The target is the MaoC-like domain-containing protein of Vibrio ishigakensis: MFLTPYFVQENNQFHFTRAQASNFAKGIAGDFNPIHDEDNSRFCVPGDLLFAVMLQQEGISRSMEFTFSGMVTEGTELHINHESEENKAVVDENDKVYLACTVRAKTVRMPSLSKK

The starting binder is a 121-residue nanobody, numbered sequentially rather than by an antibody scheme: QVQLVESGGGSVQAGGSLRLSCAASGVTSGILLMGWFRQAPGKQREFVAAILVKLGATYYADSVKGRFTITRDNAKNTMYLQMDSLKPEDTAVYYCNARRRSSGDYIPQYWGQGTQVTVSS

In silico complex, binder last:
Amino acid sequence: MFLTPYFVQENNQFHFTRAQASNFAKGIAGDFNPIHDEDNSRFCVPGDLLFAVMLQQEGISRSMEFTFSGMVTEGTELHINHESEENKAVVDENDKVYLACTVRAKTVRMPSLSKK
Amino acid sequence: QVQLVESGGGSVQAGGSLRLSCAASGVTSGILLMGWFRQAPGKQREFVAAILVKLGATYYADSVKGRFTITRDNAKNTMYLQMDSLKPEDTAVYYCNARRRSSGDYIPQYWGQGTQVTVSS
Repeated sequence: MFLTPYFVQENNQFHFTRAQASNFAKGIAGDFNPIHDEDNSRFCVPGDLLFAVMLQQEGISRSMEFTFSGMVTEGTELHINHESEENKAVVDENDKVYLACTVRAKTVRMPSLSKK
Repeated sequence: QVQLVESGGGSVQAGGSLRLSCAASGVTSGILLMGWFRQAPGKQREFVAAILVKLGATYYADSVKGRFTITRDNAKNTMYLQMDSLKPEDTAVYYCNARRRSSGDYIPQYWGQGTQVTVSS
């Protein structure tokens, strides 16, 4: 797991520490924005890191469209909501969405059917 | 914007090899992911391989695992696809793809014009 140094995962939940997110921002992403400094009162997790974790867990297709919708802070317990194959999101325990993924339908009509 | 230009396509016998290149230019800061998709005639464009730009992690479609290798040269903003043990079903137009975070929340995709790969029996 090449992302293992940069998040904590237990069962179906994950979170980030300030150190993990800061080390990713500065050491991997070259992102020196002060909001990723461990001691910043307005600390947030880099969006690149959240995106990478979601891709590792959900894979990639041309049909996936991504939108950030919230800033993750240290210790927020996250999981991926799999309500449908078409809609996936990184959410917290209160169902707040932080990164949404919409998957467009694979086909616009059904093939020939023998039974339903 | 991001401009993507593919090269390295061509014709090869089954069992042969090709190496595709994708050069990225324009506003390349903020690219999160680069990858390859392919489209055979009459088919939808399908995922082949991708690489996370900052971390270097790679992803492959099951149909190409063990045969294709994606790499990136950060200094040149160029991504490569080494395709070994090619099969006739690999025949397609191969498209370079990038996903870039803009100043907003949406992560748009950018596409190259494609390069033809033809594998004959």

The site combines a largely hydrophobic surface, including target Phe2, Phe51, Leu55 and Ile60, with a strand running from Ser63 to Phe68. The nanobody's CDR1 and CDR2 loops cover that surface, CDR3 pairs with the strand, and the framework meets target Arg62. All structures and binding effects here are computed rather than measured, so they may be mistaken. Each design modifies the incumbent, the best binder so far.

Binder Leu52 touches target Ala52, while Ile107 lies against target Phe51, Phe66 and Phe68. Would p.Leu52Val with p.Ile107Lys outcompete the starting binder?

Result: No, it is predicted to lose. No reliable binding pose emerges. A charge among aromatic rings is a plausible cause, though the shorter valine may also matter.

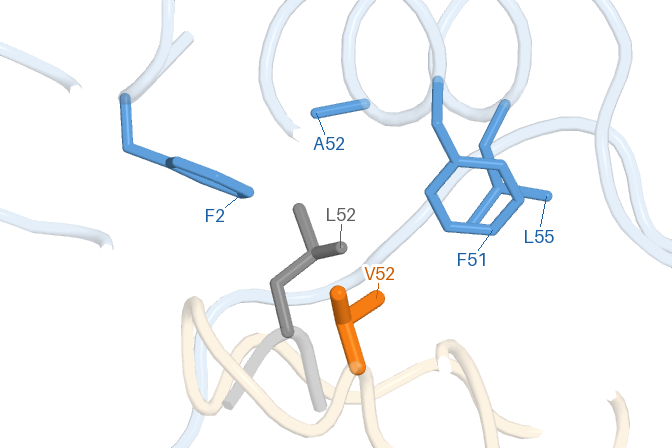
The p.Leu52Val substitution, old side chain gray and new orange, with target Phe2, Phe51, Ala52 and Leu55 in blue. These views use one predicted model apiece and draw its polar contacts as dashes; the description keeps to bonds found in a majority of the models.

Binder Tyr106 grazes the target strand, and Ile107 shares a backbone hydrogen bond with target Phe66. Does the binder attach better after p.Tyr106Thr and p.Ile107Pro?

Result: No, it is expected to attach less well. Its placement becomes uncertain. Proline lacks a backbone NH and could disrupt strand pairing, but neither substitution is tested alone.

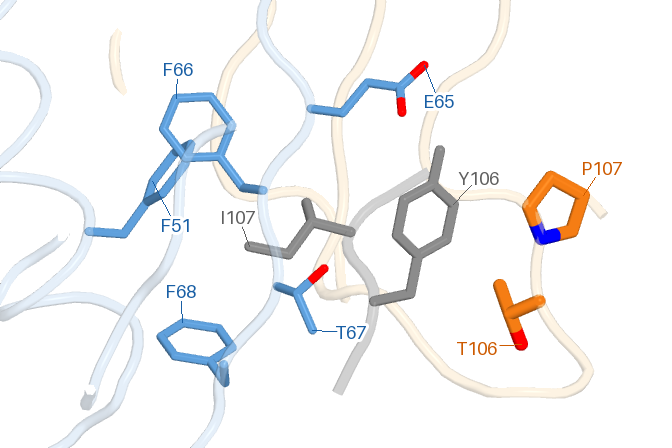
The p.Ile107Pro and p.Tyr106Thr substitutions, overlaid on the earlier pose, with target Phe51 and Glu65 through Phe68.

Binder Ala57 touches target Phe2, and Arg101 touches target Phe68. Do p.Ala57Ile and p.Arg101Trp hurt or help?

Result: Neither, by prediction. Both retain their partners, with Ile57 adding target Leu3 and Trp101 adding target Gly47. Binder Leu55 loses its Leu3 contact, perhaps offsetting the gains.

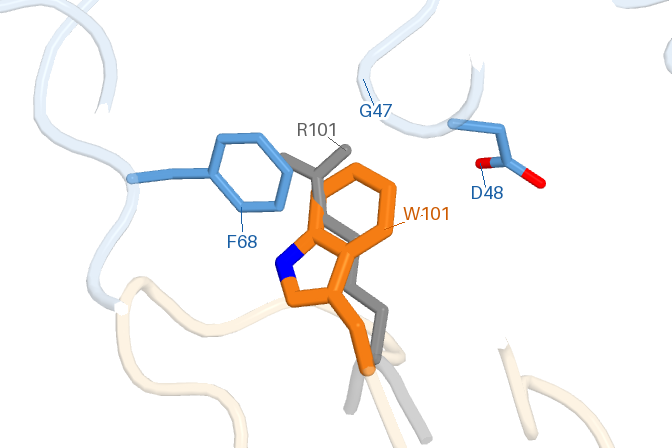
The p.Arg101Trp substitution with target Gly47, Asp48 and Phe68.

Binder Asp105 rests against target Phe68, and their backbones share a hydrogen bond. Put plainly, does p.Asp105Asn help or harm?

Result: Neither, really, in modelled binding. Packing against target Phe68 fades, but the backbone bond survives, suggesting that the charge is dispensable.

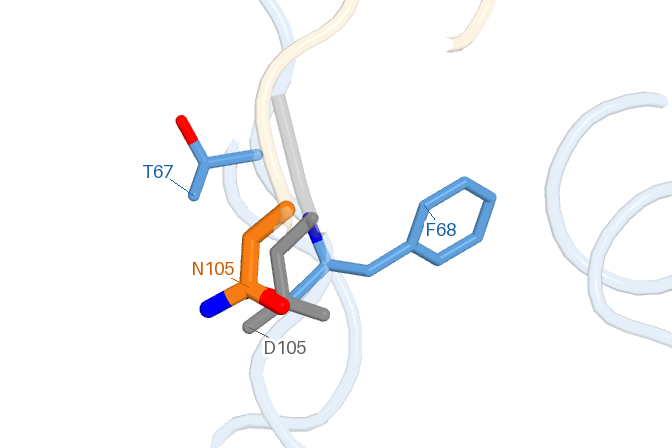
The p.Asp105Asn substitution with target Thr67 and Phe68.

In CDR1, Leu32 contacts target Asp48 and Phe51. Would p.Leu32Tyr, together with p.Asp105Tyr beside target Phe68, beat the incumbent?

Result: No, it is predicted to lose heavily. There is no dependable pose to inspect. Either new ring might crowd the interface.

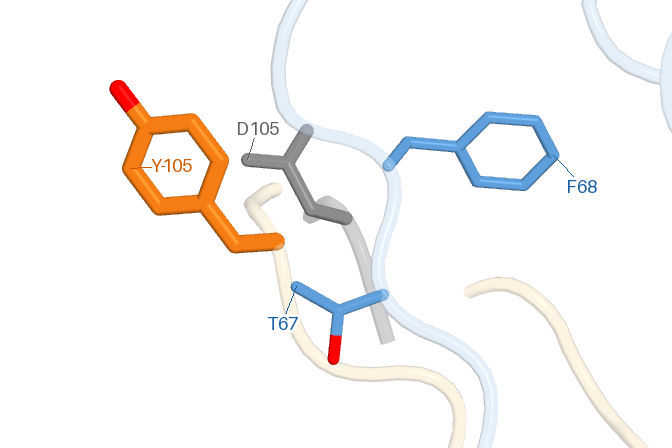
The p.Asp105Tyr substitution with target Thr67 and Phe68.

In CDR3, Arg99 hydrogen-bonds to the target backbone at Ser61 and Met64 and touches Phe66. Is attachment better with p.Arg99Glu plus p.Leu32Ser, which replaces the leucine on target Phe51?

Result: No, computed attachment is far worse. The binder finds no convincing position. Serine offers little hydrophobic surface, and glutamate cannot donate arginine's hydrogen bonds, so either could be responsible.

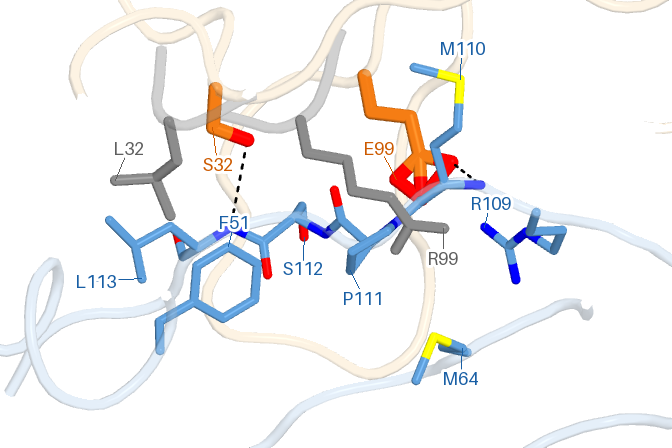
The p.Arg99Glu and p.Leu32Ser substitutions with target Phe51, Met64 and Arg109 through Leu113.

Binder Leu55, in CDR2, sits against target Phe2, Leu3 and Ile28. Does p.Leu55Met hurt or help when paired with p.Arg99Met, which replaces that hydrogen-bonding arginine?

Result: It helps predicted binding, and this design becomes the incumbent. Met55 keeps the same partners, Met99 nestles against target Phe51, Met64 and Phe66, and binder Tyr106 gains a hydrogen bond to target Glu65. A flexible nonpolar chain may suit the surroundings of position 99, though the credit belongs to the pair.

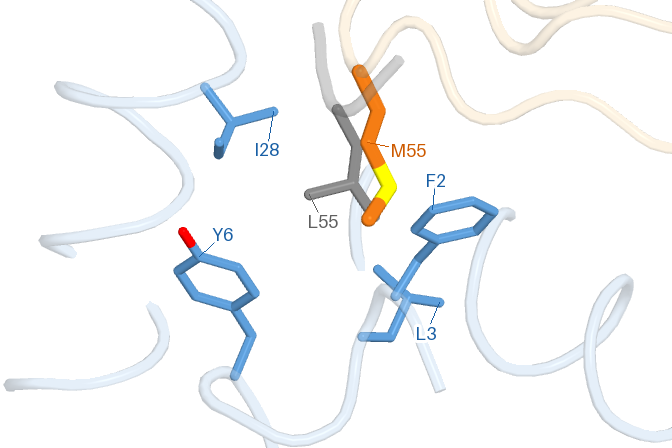
The p.Leu55Met substitution with target Phe2, Leu3, Tyr6 and Ile28.

Binder Leu33 touches target Ile60, and Tyr106 now bonds to target Glu65. Do p.Leu33Ser and p.Tyr106Leu help or harm?

Result: They greatly harm modelled binding. Ser33 makes no lasting contact, while Leu106 touches target Glu65 without the hydrogen bond. Both losses could contribute.

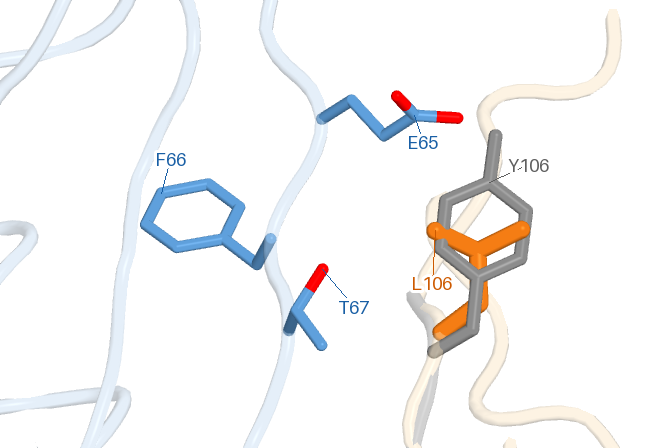
The p.Tyr106Leu substitution with target Glu65, Phe66 and Thr67.

Binder Leu32 and Leu33 cover target Phe51 and Ile60, respectively. Would p.Leu32Arg with p.Leu33Pro outcompete the incumbent?

Result: No, it is expected to fall far behind. No trustworthy pose appears. Arginine brings charge to a greasy patch, and proline may distort CDR1.

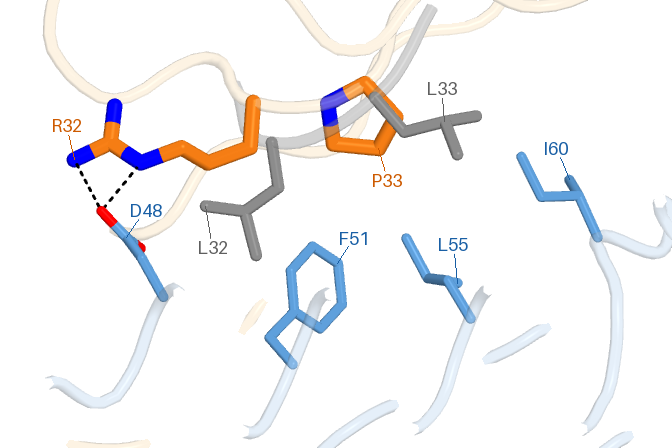
The p.Leu33Pro and p.Leu32Arg substitutions with target Asp48, Phe51, Leu55 and Ile60.

Binder Asp105 still pairs with target Phe68. Does the binder attach better after p.Asp105Glu?

Result: No, predicted attachment is about as before, so aspartate stays. As with asparagine, the backbone bond persists without the packing, suggesting that the main chain matters most here.

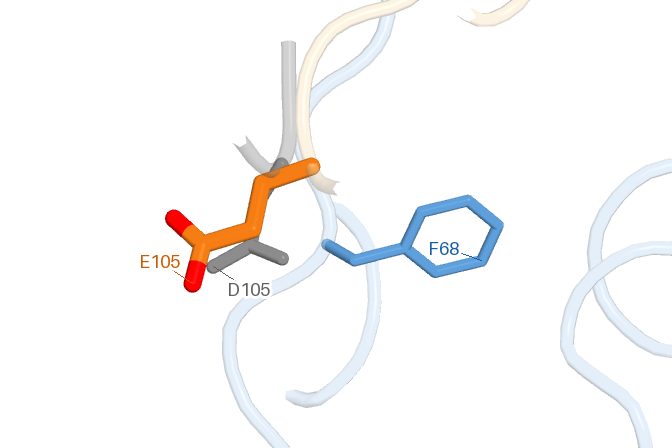
The p.Asp105Glu substitution with target Phe68.

Binder Leu33 meets target Ile60, and Ile107 meets target Phe51, Phe66 and Phe68. Do p.Leu33Thr and p.Ile107Phe hurt or help?

Result: They hurt badly in the prediction. The pose is unresolved. Phenylalanine may be too bulky for the aromatic cluster, or threonine too small and polar to replace leucine.

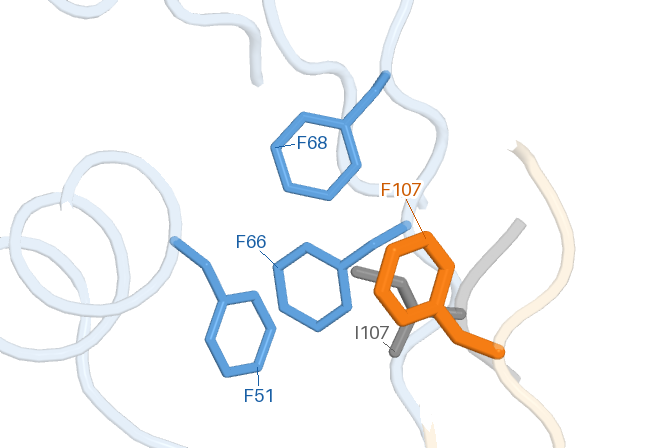
The p.Ile107Phe substitution with target Phe51, Phe66 and Phe68.

In CDR3, Gln109 hydrogen-bonds to the target backbone at Ser61 and Met64. Does p.Gln109Asp help or harm?

Result: It harms computed binding, despite a new hydrogen bond to target Ser63 and a salt bridge to target Lys106. Aspartate is shorter and lacks glutamine's amide donor, and its new contacts apparently do not repay the lost backbone bonds.

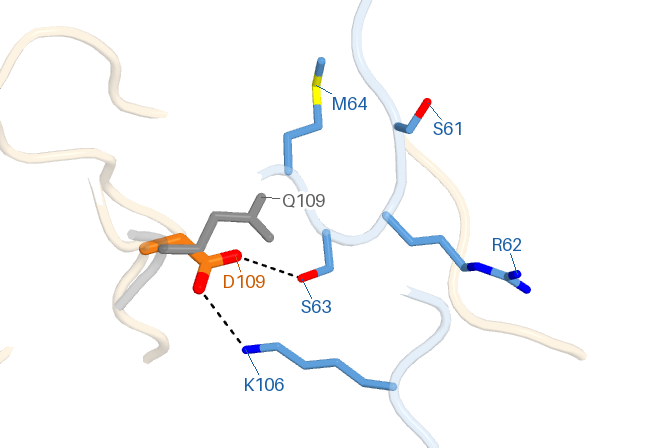
The p.Gln109Asp substitution with target Ser61 through Met64 and Lys106.

Binder Ile107 remains against target Phe51, Phe66 and Phe68. Would p.Ile107Val outcompete the incumbent?

Result: Yes, it is predicted to win, and it is carried forward. Valine keeps the backbone bond and touches target Phe66 and Phe68, while binder Leu33 picks up target Phe51 and Leu55. Trimming one carbon may let neighbours settle while preserving a branched shape that suits strands.

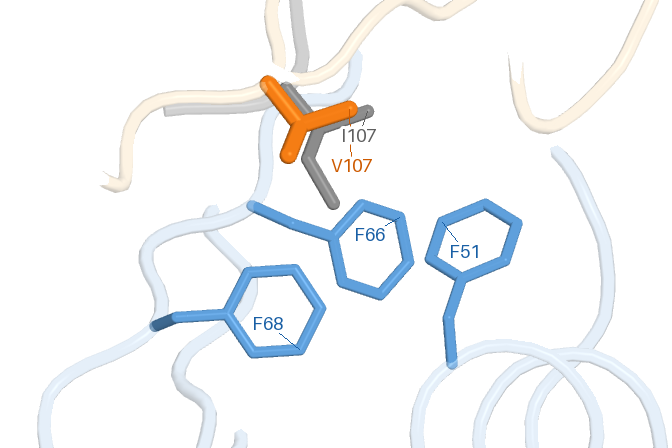
The p.Ile107Val substitution with target Phe51, Phe66 and Phe68.

In CDR2, Ala50 only just reaches target Ile60, while binder Asp105 lies against target Phe68. Is attachment better after p.Ala50Leu and p.Asp105Glu?

Result: Yes, modelled attachment improves, and both enter the incumbent. Leu50 contacts target Ile60 and Met110, while Glu105 preserves the Phe68 contacts. Since p.Asp105Glu alone is neutral in an earlier background, leucine filling a hydrophobic gap is the likelier explanation.

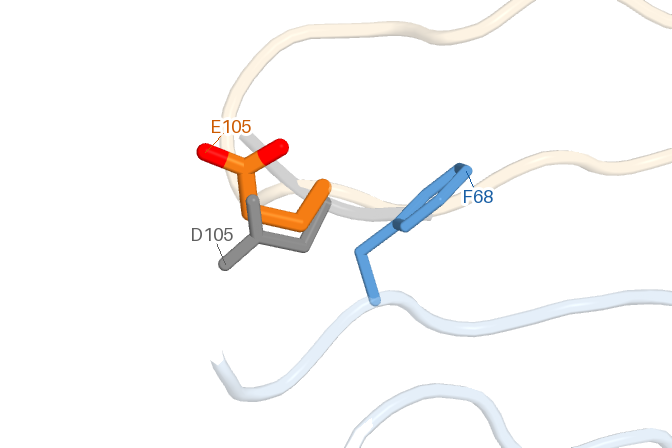
The p.Asp105Glu substitution with target Phe68.

Binder Tyr59 rests on target Met110 and Pro111, and Pro108 skims target Glu65. Do p.Tyr59Lys and p.Pro108Leu hurt or help?

Result: They severely hurt predicted binding. Neither new residue holds a stable contact, and binder Tyr106 loses target Glu65. Removing the aromatic ring or loosening CDR3 could account for the drop.

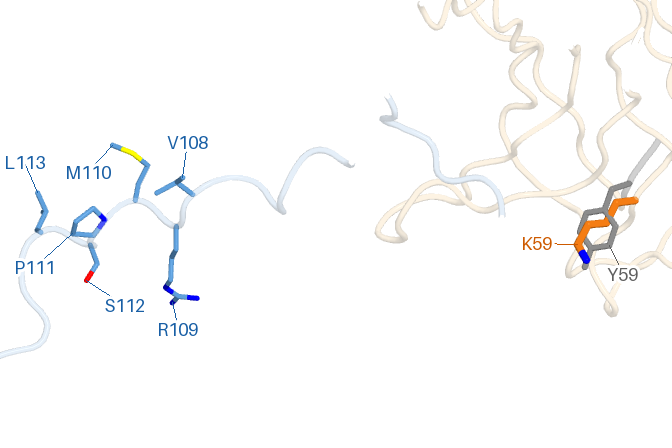
The p.Tyr59Lys substitution with target Val108 through Leu113.

Binder Leu50 now lies against target Ile60 and Met110. Does p.Leu50Asp help or harm?

Result: It harms expected binding by a wide margin. Asp50 retains only Ile60, the pose moves, and binder Phe47 and Tyr59 lose target Val108 and Met110, respectively. Burying a charge against this nonpolar patch is probably costly.

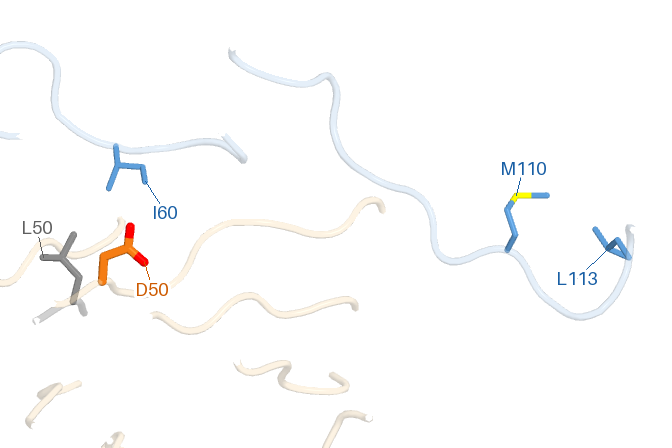
The p.Leu50Asp substitution with target Ile60, Met110 and Leu113.

Binder Ile51 has no consistent target contact, while Tyr59 touches target Met110 and Pro111. Would p.Ile51Leu with p.Tyr59Phe beat the incumbent?

Result: Plausibly not; the predictions look evenly matched, so the incumbent stays. Leu51 remains uninvolved, and Phe59 touches target Arg109, Met110 and Leu113. The ring seems sufficient without its hydroxyl.

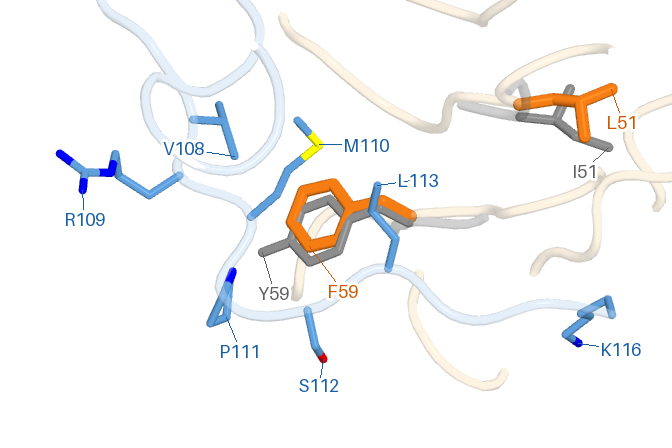
The p.Tyr59Phe and p.Ile51Leu substitutions with target Val108 through Leu113 and Lys116.

The best design overall carries p.Ala50Leu, p.Leu55Met, p.Arg99Met, p.Asp105Glu and p.Ile107Val. Its interface is modelled with confidence, and it is predicted to bind far better than the start.

Its sequence is: QVQLVESGGGSVQAGGSLRLSCAASGVTSGILLMGWFRQAPGKQREFVALILVKMGATYYADSVKGRFTITRDNAKNTMYLQMDSLKPEDTAVYYCNAMRRSSGEYVPQYWGQGTQVTVSS

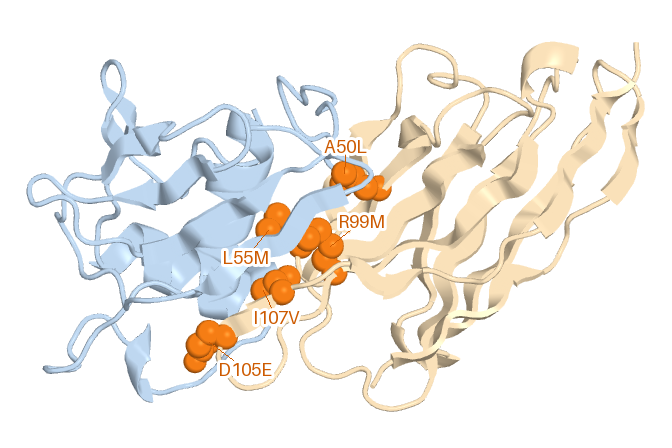
The final complex, with the target pale blue, the binder pale orange and side chains that differ from the start as orange spheres.

Against this target, the predictions favor a CDR3 that pairs with the target strand, supported by well-fitted hydrophobic side chains. Binder positions 105 and 107 supply backbone bonds to target Phe68 and Phe66. Position 105 accepts aspartate, asparagine or glutamate, while 107 prefers valine to isoleucine. Binder Gln109 and Tyr106 add hydrogen bonds to the target backbone and Glu65, respectively.

Elsewhere on the binder, the favored design has leucines at 32 and 33 over target Phe51, leucine at 50 against target Ile60 and Met110, an aromatic ring at 59, and methionines at 55 and 99, which are supported only as a pair.

The clearest things to avoid are aspartates at binder positions 50 and 109. With less certainty, since these substitutions come in pairs, the predictions also discourage replacing the CDR1 leucines, removing the ring at 59 or 106, and putting charge, proline or a bulky ring at 107.